The target is a flavodoxin from Allisonella, one of a family of small electron carriers. Its sequence is: MEKMNMSKRVAYFSCSGTTRRKAEQLAERVGADLFEIRASEPYTSADVRWWNPWSRCVKEHKDETCRPEFEALPNLSGVDEIWIGYPIWWYTHPRIIDTFFEQADLEGKTVHLFATSGGSGIEDSESQRREAFPDIHIVDGKRL

The site combines an aromatic surface, rich in tryptophan, with loops full of serine, threonine and glycine. The starting design is a 76-residue helical minibinder: GPTVAELVEQIRALVEEAAEKLDDEELIAYLREILRMAQDGAFGFYDPDDPESVEDVKASYREVIEYLREQIAAAQ

Structure prediction before any mutation:
């Protein structure tokens, strides 16, 4: 049954709920279970004020080695296909997505990326993910 | 997310604080960066799927852009 295929997963990071809603719609369309990438230290509204150079999101963006922690790894045993979704931050992905790619068991799986934004695309994030992880089979990226 | 008035007010307060802490070159560089991001929609702080917010977001971006252009001009 394609709608209830346990070999498919949608993983997402969301602050405002926009990415969560898109992830839910996608999971229903492809018959995947959902997994929320929950930051160990949740982002407050002040933390995502991108116009404030002293905010957490700006500090994380400027430090390319920053790896914000998340609460739990998904169990991807038996998962063949995964969609990974996030909001665009500064034309690319939030640093917590770097953490997820470094720690989650993605080798051997078909990986799709999706992003939400007010206008900018996913191309820079997709290129960075392919370059950083050449052994992960990233097949596409879509702005939803 | 923030209304037009809330966003503009937050940015006015921040520009005042930044002007106290940054020299003119740093302030101009910072203002230009946030202006570019506002123009490009390069940070997801609003919900594009909420039809009630779409026009408010566009108005907020236009008002922020105009305010930032004024501040950049004043700092030069």
């Amino acid at each position: 049954m394609e709608k209830m295929n346990m070999s498919k997963r949608v993983a997402y990071f969301s602050c405002s709920g926009t990415t969560r809603r898109k992830a839910e719609q996608l999971a229903e369309r492809v018959g995947a279970d959902l997994f929320e990438i929950r930051a160990s230290e949740p982002y407050t509204s002040a933390d995502v004020r991108w116009w404030n150079p002293w905010s957490r999101c700006v500090k994380e963006h400027k430090d390319e080695t920053c790896r914000p922690e998340f609460e739990a790894l998904p169990n991807l045993s038996g998962v063949d296909e995964i969609w990974i979704g996030y909001p665009i931050w500064w034309y690319t992905h939030p640093r917590i997505i770097d953490t997820f790619f470094e720690q989650a068991d993605l080798e051997g799986k078909t990986v799709h990326l999706f992003a939400t934004s007010g206008g900018s695309g996913i191309e820079d994030s997709e290129s960075q993910r392919r370059e950083a992880f050449p052994d992960i089979h990233i097949v596409d990226g879509k702005r939803l | 997310g923030p209304t037009v008035a809330e966003l503009v007010e937050q940015i006015r307060a921040l520009v005042e604080e930044a002007a106290e802490k940054l020299d003119d070159e740093e302030l101009i560089a910072y203002l230009r960066e946030i202006l570019r991001m506002a123009q490009d929609g390069a940070f997801g702080f609003y919900d594009p799927d909420d039809p009630e917010s779409v026009e408010d977001v566009k108005a907020s971006y236009r008002e922020v852009i105009e305010y930032l252009r004024e501040q950049i001009a004043a700092a030069q």

Every structure here, and every gain, loss or tie, is computed rather than measured. Residues belong to the binder unless marked as the target's.

## L14M, K21Y and A38K

Does a variant with L14M, K21Y and A38K bind better or worse than the start? Worse, by prediction. In helix 1, Leu14 originally rests against target Trp51 and Asn52, and Lys21 against target Trp54, while Ala38 in helix 2 grazes target Trp50. The variant cannot be placed reliably, so the cause stays unclear.

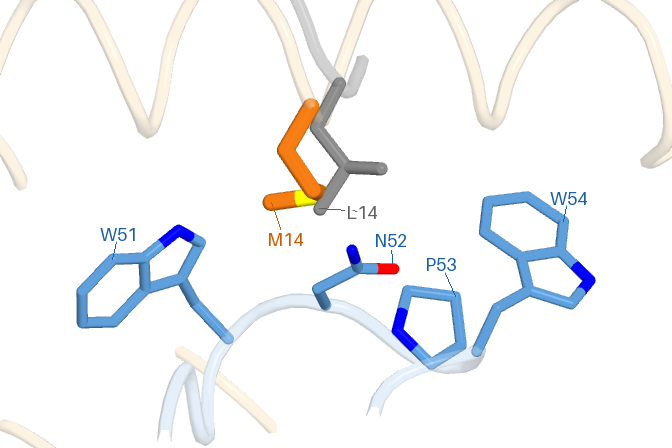
L14M near target Trp51, Asn52, Pro53 and Trp54, with the old side chain gray, the new one orange and the target blue. Each close-up shows one of several predicted models, with close polar atoms joined by dashes; the discussion ignores those that don't recur across predictions.

## A18Q and A42E

Are A18Q and A42E harmful or helpful? Harmful, the prediction suggests. Ala18 in helix 1 only brushes target Trp54, but Ala42, in the binder's loop, makes backbone hydrogen bonds with target Trp90 and Tyr91. Glutamate may crowd that spot, though the variant's position is too uncertain to tell.

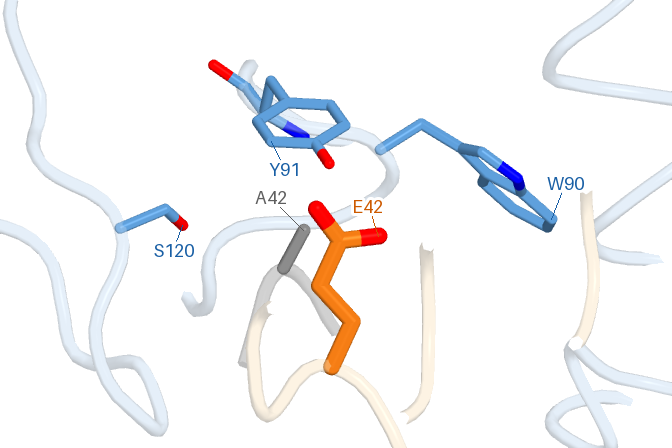
A42E overlaid on the earlier pose, beside target Trp90, Tyr91 and Ser120.

## Y30H and D40G

Should Y30H and D40G, both in helix 2, raise or lower affinity? They are expected to raise it greatly, making this the best design so far. His30 keeps the tyrosine's hydrogen bond to the target's Trp51 backbone and its contact with target Pro53. Gly40 gives up aspartate's contacts with target Tyr91 but keeps the backbone bond to target Ser120. Elsewhere, Asp50 gains a salt bridge to target Arg21. Glycine may ease the turn from helix into loop, although neither mutation is tested alone.

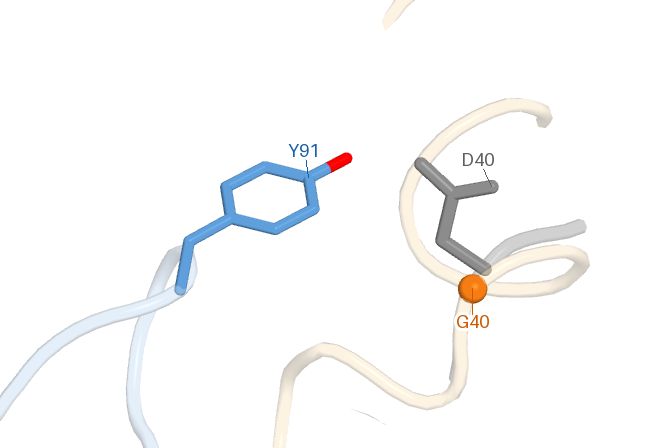
D40G beside target Tyr91.

## R36G and S53D

What is the expected effect of R36G and S53D? Weaker binding. Asp53 in helix 3 adds a hydrogen bond to target Thr18 and a salt bridge to target Arg21, and the Gly36 backbone bonds to target Tyr91. However, Phe45 and Tyr46 lose backbone bonds to the target. Those losses, or glycine loosening helix 2, may outweigh the gains.

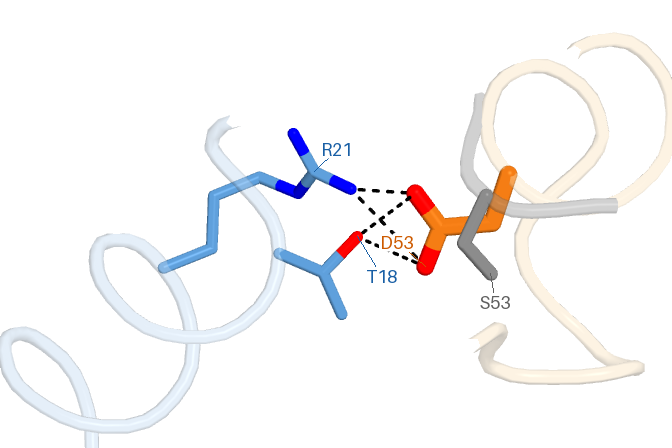
S53D with target Thr18 and Arg21.

## I34F, R36H and E63T

Would I34F, R36H and E63T bind better or worse than the best design so far? Worse: predicted binding drops. Phe34 still meets target Trp50 and Trp51, Thr63 still meets the latter, and His36 loses a faint touch on target Tyr91. Meanwhile Met37 leaves target Trp50 and Gly40 loses its bond to target Ser120, suggesting that helix 2 sits less well.

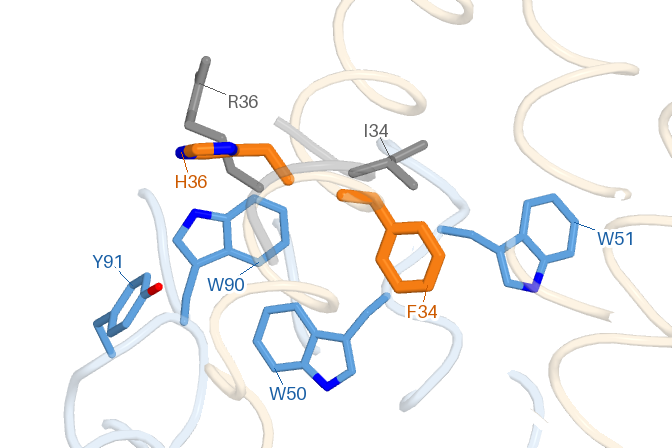
I34F and R36H among target Trp50, Trp51, Trp90 and Tyr91.

## A38K and Y67W

Do A38K and Y67W hurt or help? They appear to hurt badly in the prediction. Trp67 in helix 3 keeps contact with target Trp51, while Lys38 finds no stable partner. Met37 and Gly40 lose the same contacts as in the previous variant, so the extra bulk may displace helix 2.

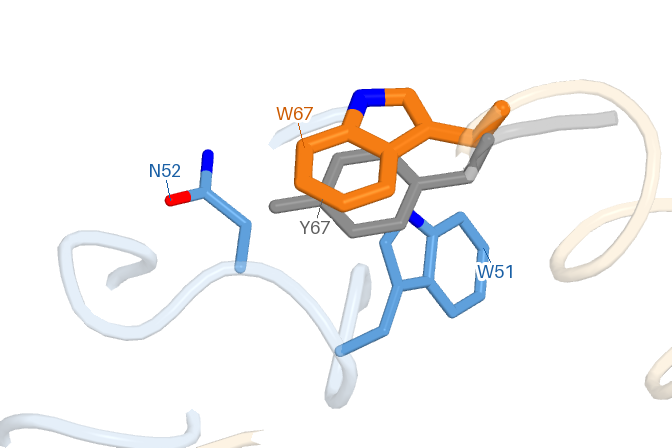
Y67W near target Trp51 and Asn52, with the old binder overlaid on the new pose.

## M37G and F43N

Are M37G and F43N likely to enhance or reduce affinity? A large reduction is expected. Met37 lies against target Trp50, Trp90 and Tyr91, and the loop's Phe43 nestles among target Trp50, Cys57, Trp89 and Trp90. Glycine keeps little of that packing, and asparagine only part. Asn43 adds hydrogen bonds, but they seem a poor substitute for buried hydrophobic surface.

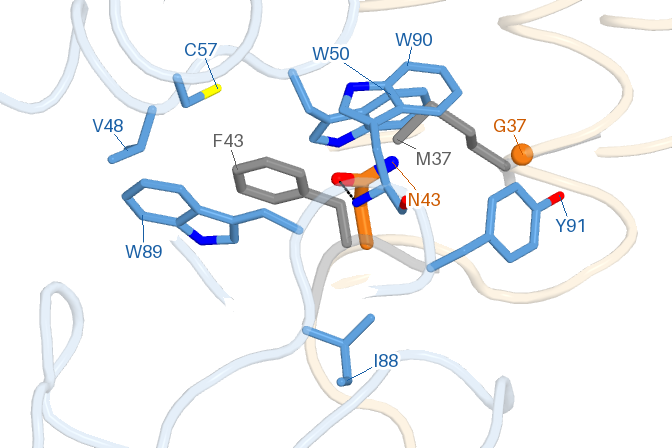
F43N and M37G amid target Trp50, Cys57, Trp89, Trp90 and Tyr91.

## F45D and S60N

What should F45D and S60N do to binding? They are expected to enhance it, and both carry forward. Phe45 leans on target Ser16, Val48 and Trp50, whereas Asp45 hydrogen-bonds to target Ser16 and Thr19. A loop lined with hydroxyls and backbone amides is a plausible home for a carboxylate. Asn60 in helix 3 may also contribute, keeping a hydrogen bond to target Trp50 and adding contact with target Trp51.

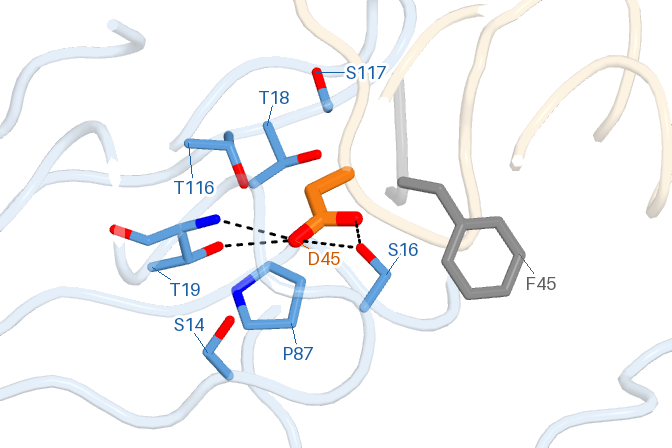
F45D beside target Ser16, Thr18, Thr19, Pro87 and Thr116.

## Y46R and E63D

Is binding better or worse with Y46R and E63D? It is predicted to be worse. Arg46 trades tyrosine's packing against target Gly118 for a backbone bond to target Ser117. Asp63 still touches target Trp51 but lacks glutamate's salt bridge to target Arg49. Glu52 also loses its pairing with target Arg21, so no single loss can be blamed.

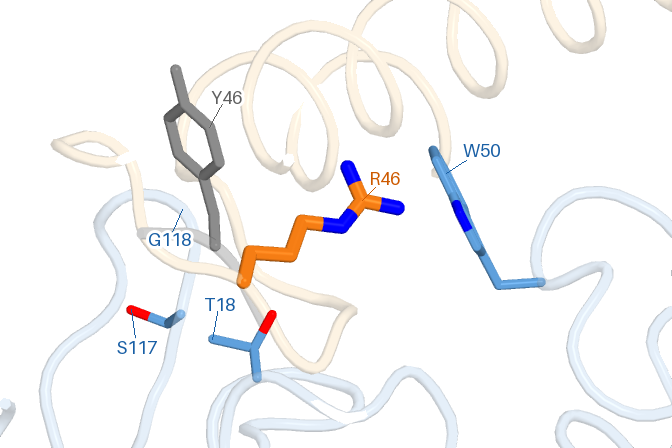
Y46R with target Thr18, Trp50, Ser117 and Gly118.

## V8I, E33S and P48V

Are V8I, E33S and P48V harmful or helpful? Neither, as modelled, and they are not kept. Positions 8 and 48 make no lasting target contact before or after, and Ser33 loses only a glancing touch on target Tyr91.

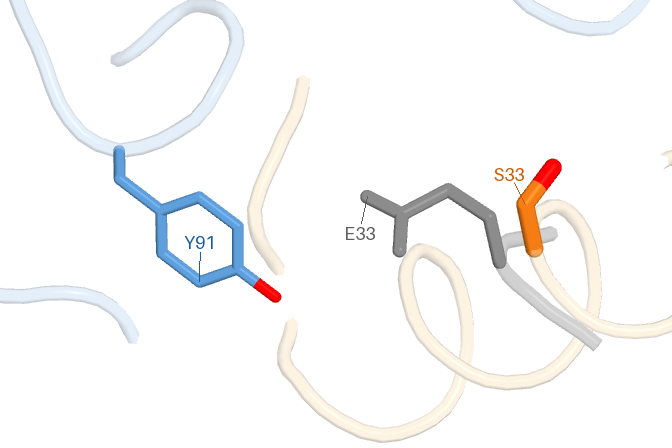
E33S near target Tyr91.

## A38V, A42G and E63K

Should A38V, A42G and E63K strengthen or weaken binding? They are expected to do neither, so the design stays unchanged. Val38 gains packing against target Trp50. Gly42 keeps its backbone bonds but loses side-chain contact with target Tyr91, and Lys63 puts a positive charge near target Arg49. Gains and costs may cancel.

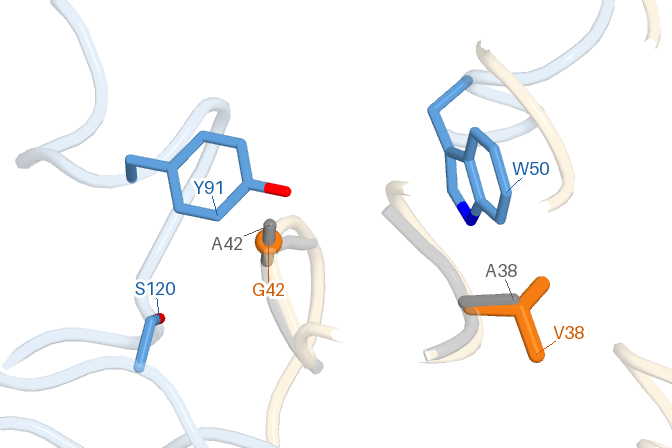
A42G and A38V with target Trp50, Tyr91 and Ser120.

## P48V and V57R

What effect is expected from P48V and V57R? Much weaker binding. Val48 stays clear of the target, while Arg57 in helix 3 newly reaches target Gly118. Glu52 loses its salt bridge to target Arg21, and Ser53 parts from target Thr18. Since P48V appeared in a neutral variant, the long, charged arginine is the likelier culprit, though it is not isolated.

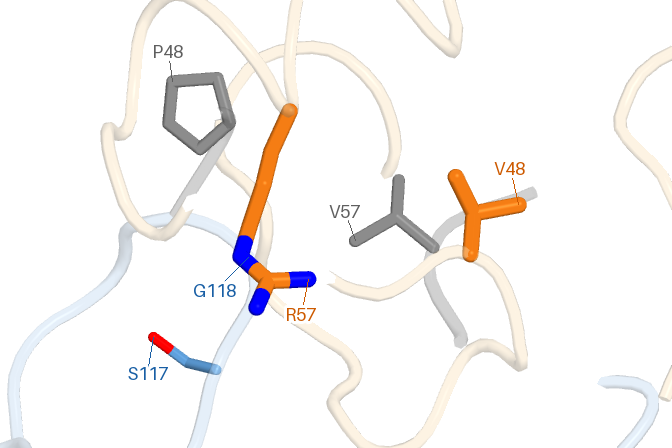
P48V and V57R near target Ser117 and Gly118, with the old binder overlaid on the new pose.

## M37V, P48V and Y67F

Does a variant with M37V, P48V and Y67F bind better or worse? Better, by prediction, and it becomes the best design so far. Val37 holds on to target Trp50 and Trp90, and Arg36 takes over contact with target Tyr91. Val48 now meets target Gly118, and Phe67 touches target Pro53 as well as Trp51. Compact, nonpolar side chains may fit these surfaces more snugly, but the credit belongs to the combination.

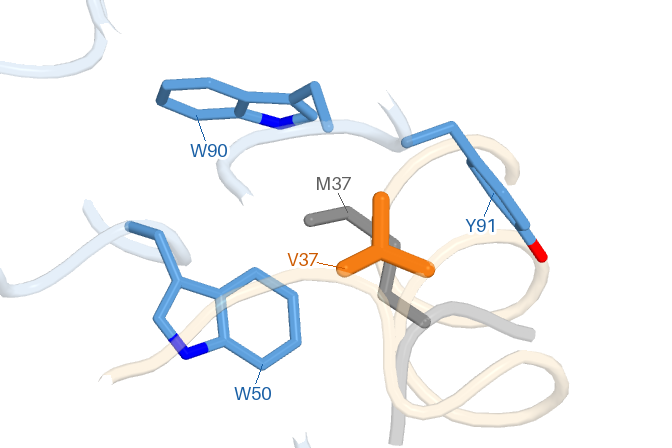
M37V among target Trp50, Trp90 and Tyr91.

## D45P and E66A

Do D45P and E66A hurt or help? They hurt, according to the prediction. By now Asp45 hydrogen-bonds throughout the target's Ser14 to Thr19 stretch and to target Thr116. Proline has neither a carboxylate nor a backbone NH, and it keeps only the packing against target Thr18 and Pro87. Position 66 lies off the interface, so the lost network is the probable cause.

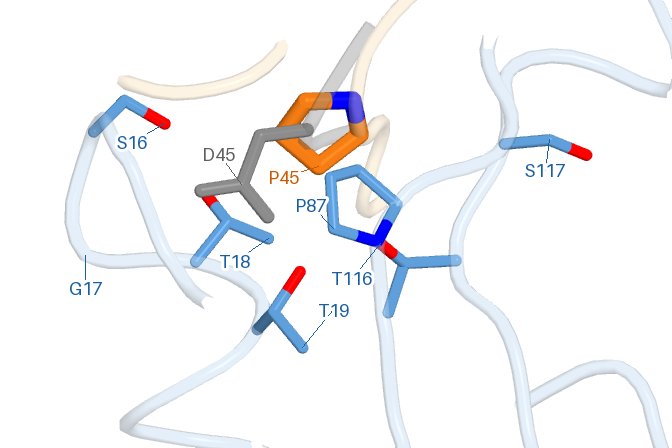
D45P beside target Ser16, Gly17, Thr18, Thr19, Pro87 and Thr116.

## E33S, G40D and F67Y

Should E33S, G40D and F67Y raise or lower affinity? They are expected to lower it sharply. Ser33 keeps only a trace of the contact with target Trp90, and Tyr67 leaves target Trp51 and Pro53. Asp40 regains its side-chain bond to target Tyr91, yet Asp45 loses part of its network. This fits the idea that Gly40 helps seat the loop, without proving it.

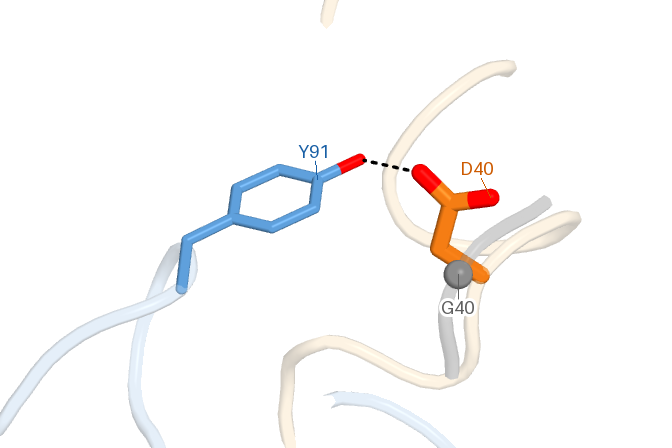
G40D next to target Tyr91.

## A42T and E63L

What is the expected effect of A42T and E63L? Diminished binding. Leu63 touches target Trp51 just as glutamate does, but Thr42 loses a backbone bond to target Tyr91, as do Arg36 and Gly40. A branched side chain may be too bulky for this close approach.

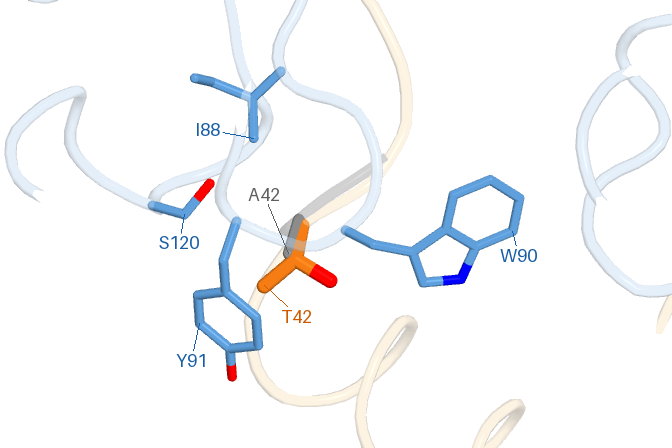
A42T with target Ile88, Trp90, Tyr91 and Ser120.

## What this target wants

The best design overall is the M37V, P48V and Y67F variant, which also inherits Y30H, D40G, F45D and S60N. Its interface is modelled with confidence, and it is predicted to bind far better than the start. Its sequence is: GPTVAELVEQIRALVEEAAEKLDDEELIAHLREILRVAQGGAFGDYDVDDPESVEDVKANYREVIEFLREQIAAAQ

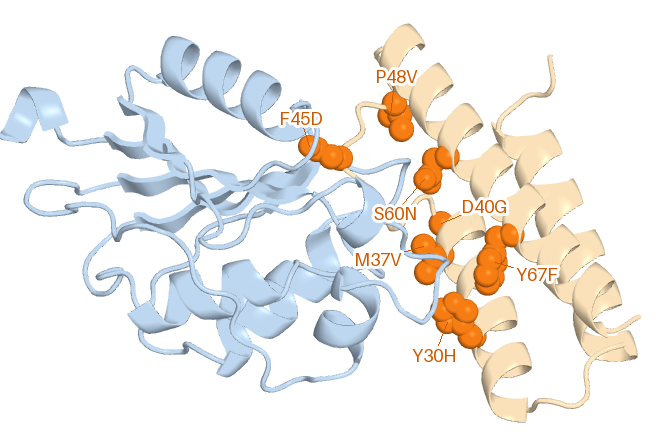
The final complex, with the target pale blue, the binder pale orange and the mutated side chains as orange spheres.

The predictions favor a binder whose backbone, from Gly40 to Tyr46, hydrogen-bonds closely to the target's loops. That stretch appears to want glycine at 40, a small residue at 42, an aromatic ring at 43 among the target's tryptophans, and aspartate at 45 facing target Ser14 to Thr19.

Around it, they favor nonpolar packing from Ile34, Val37 and Phe67 across target Trp50, Trp51, Pro53 and Trp90. His30 and Asn60 supply hydrogen bonds, while Asp47 and Asp50 pair with target Lys22 and Arg21, respectively.

Because the mutations come in groups, the warnings are inferences too: avoid stripping hydrophobic side chains from 37 and 43, enlarging 42, removing the carboxylate at 45, or placing long positive side chains at 38 or 57.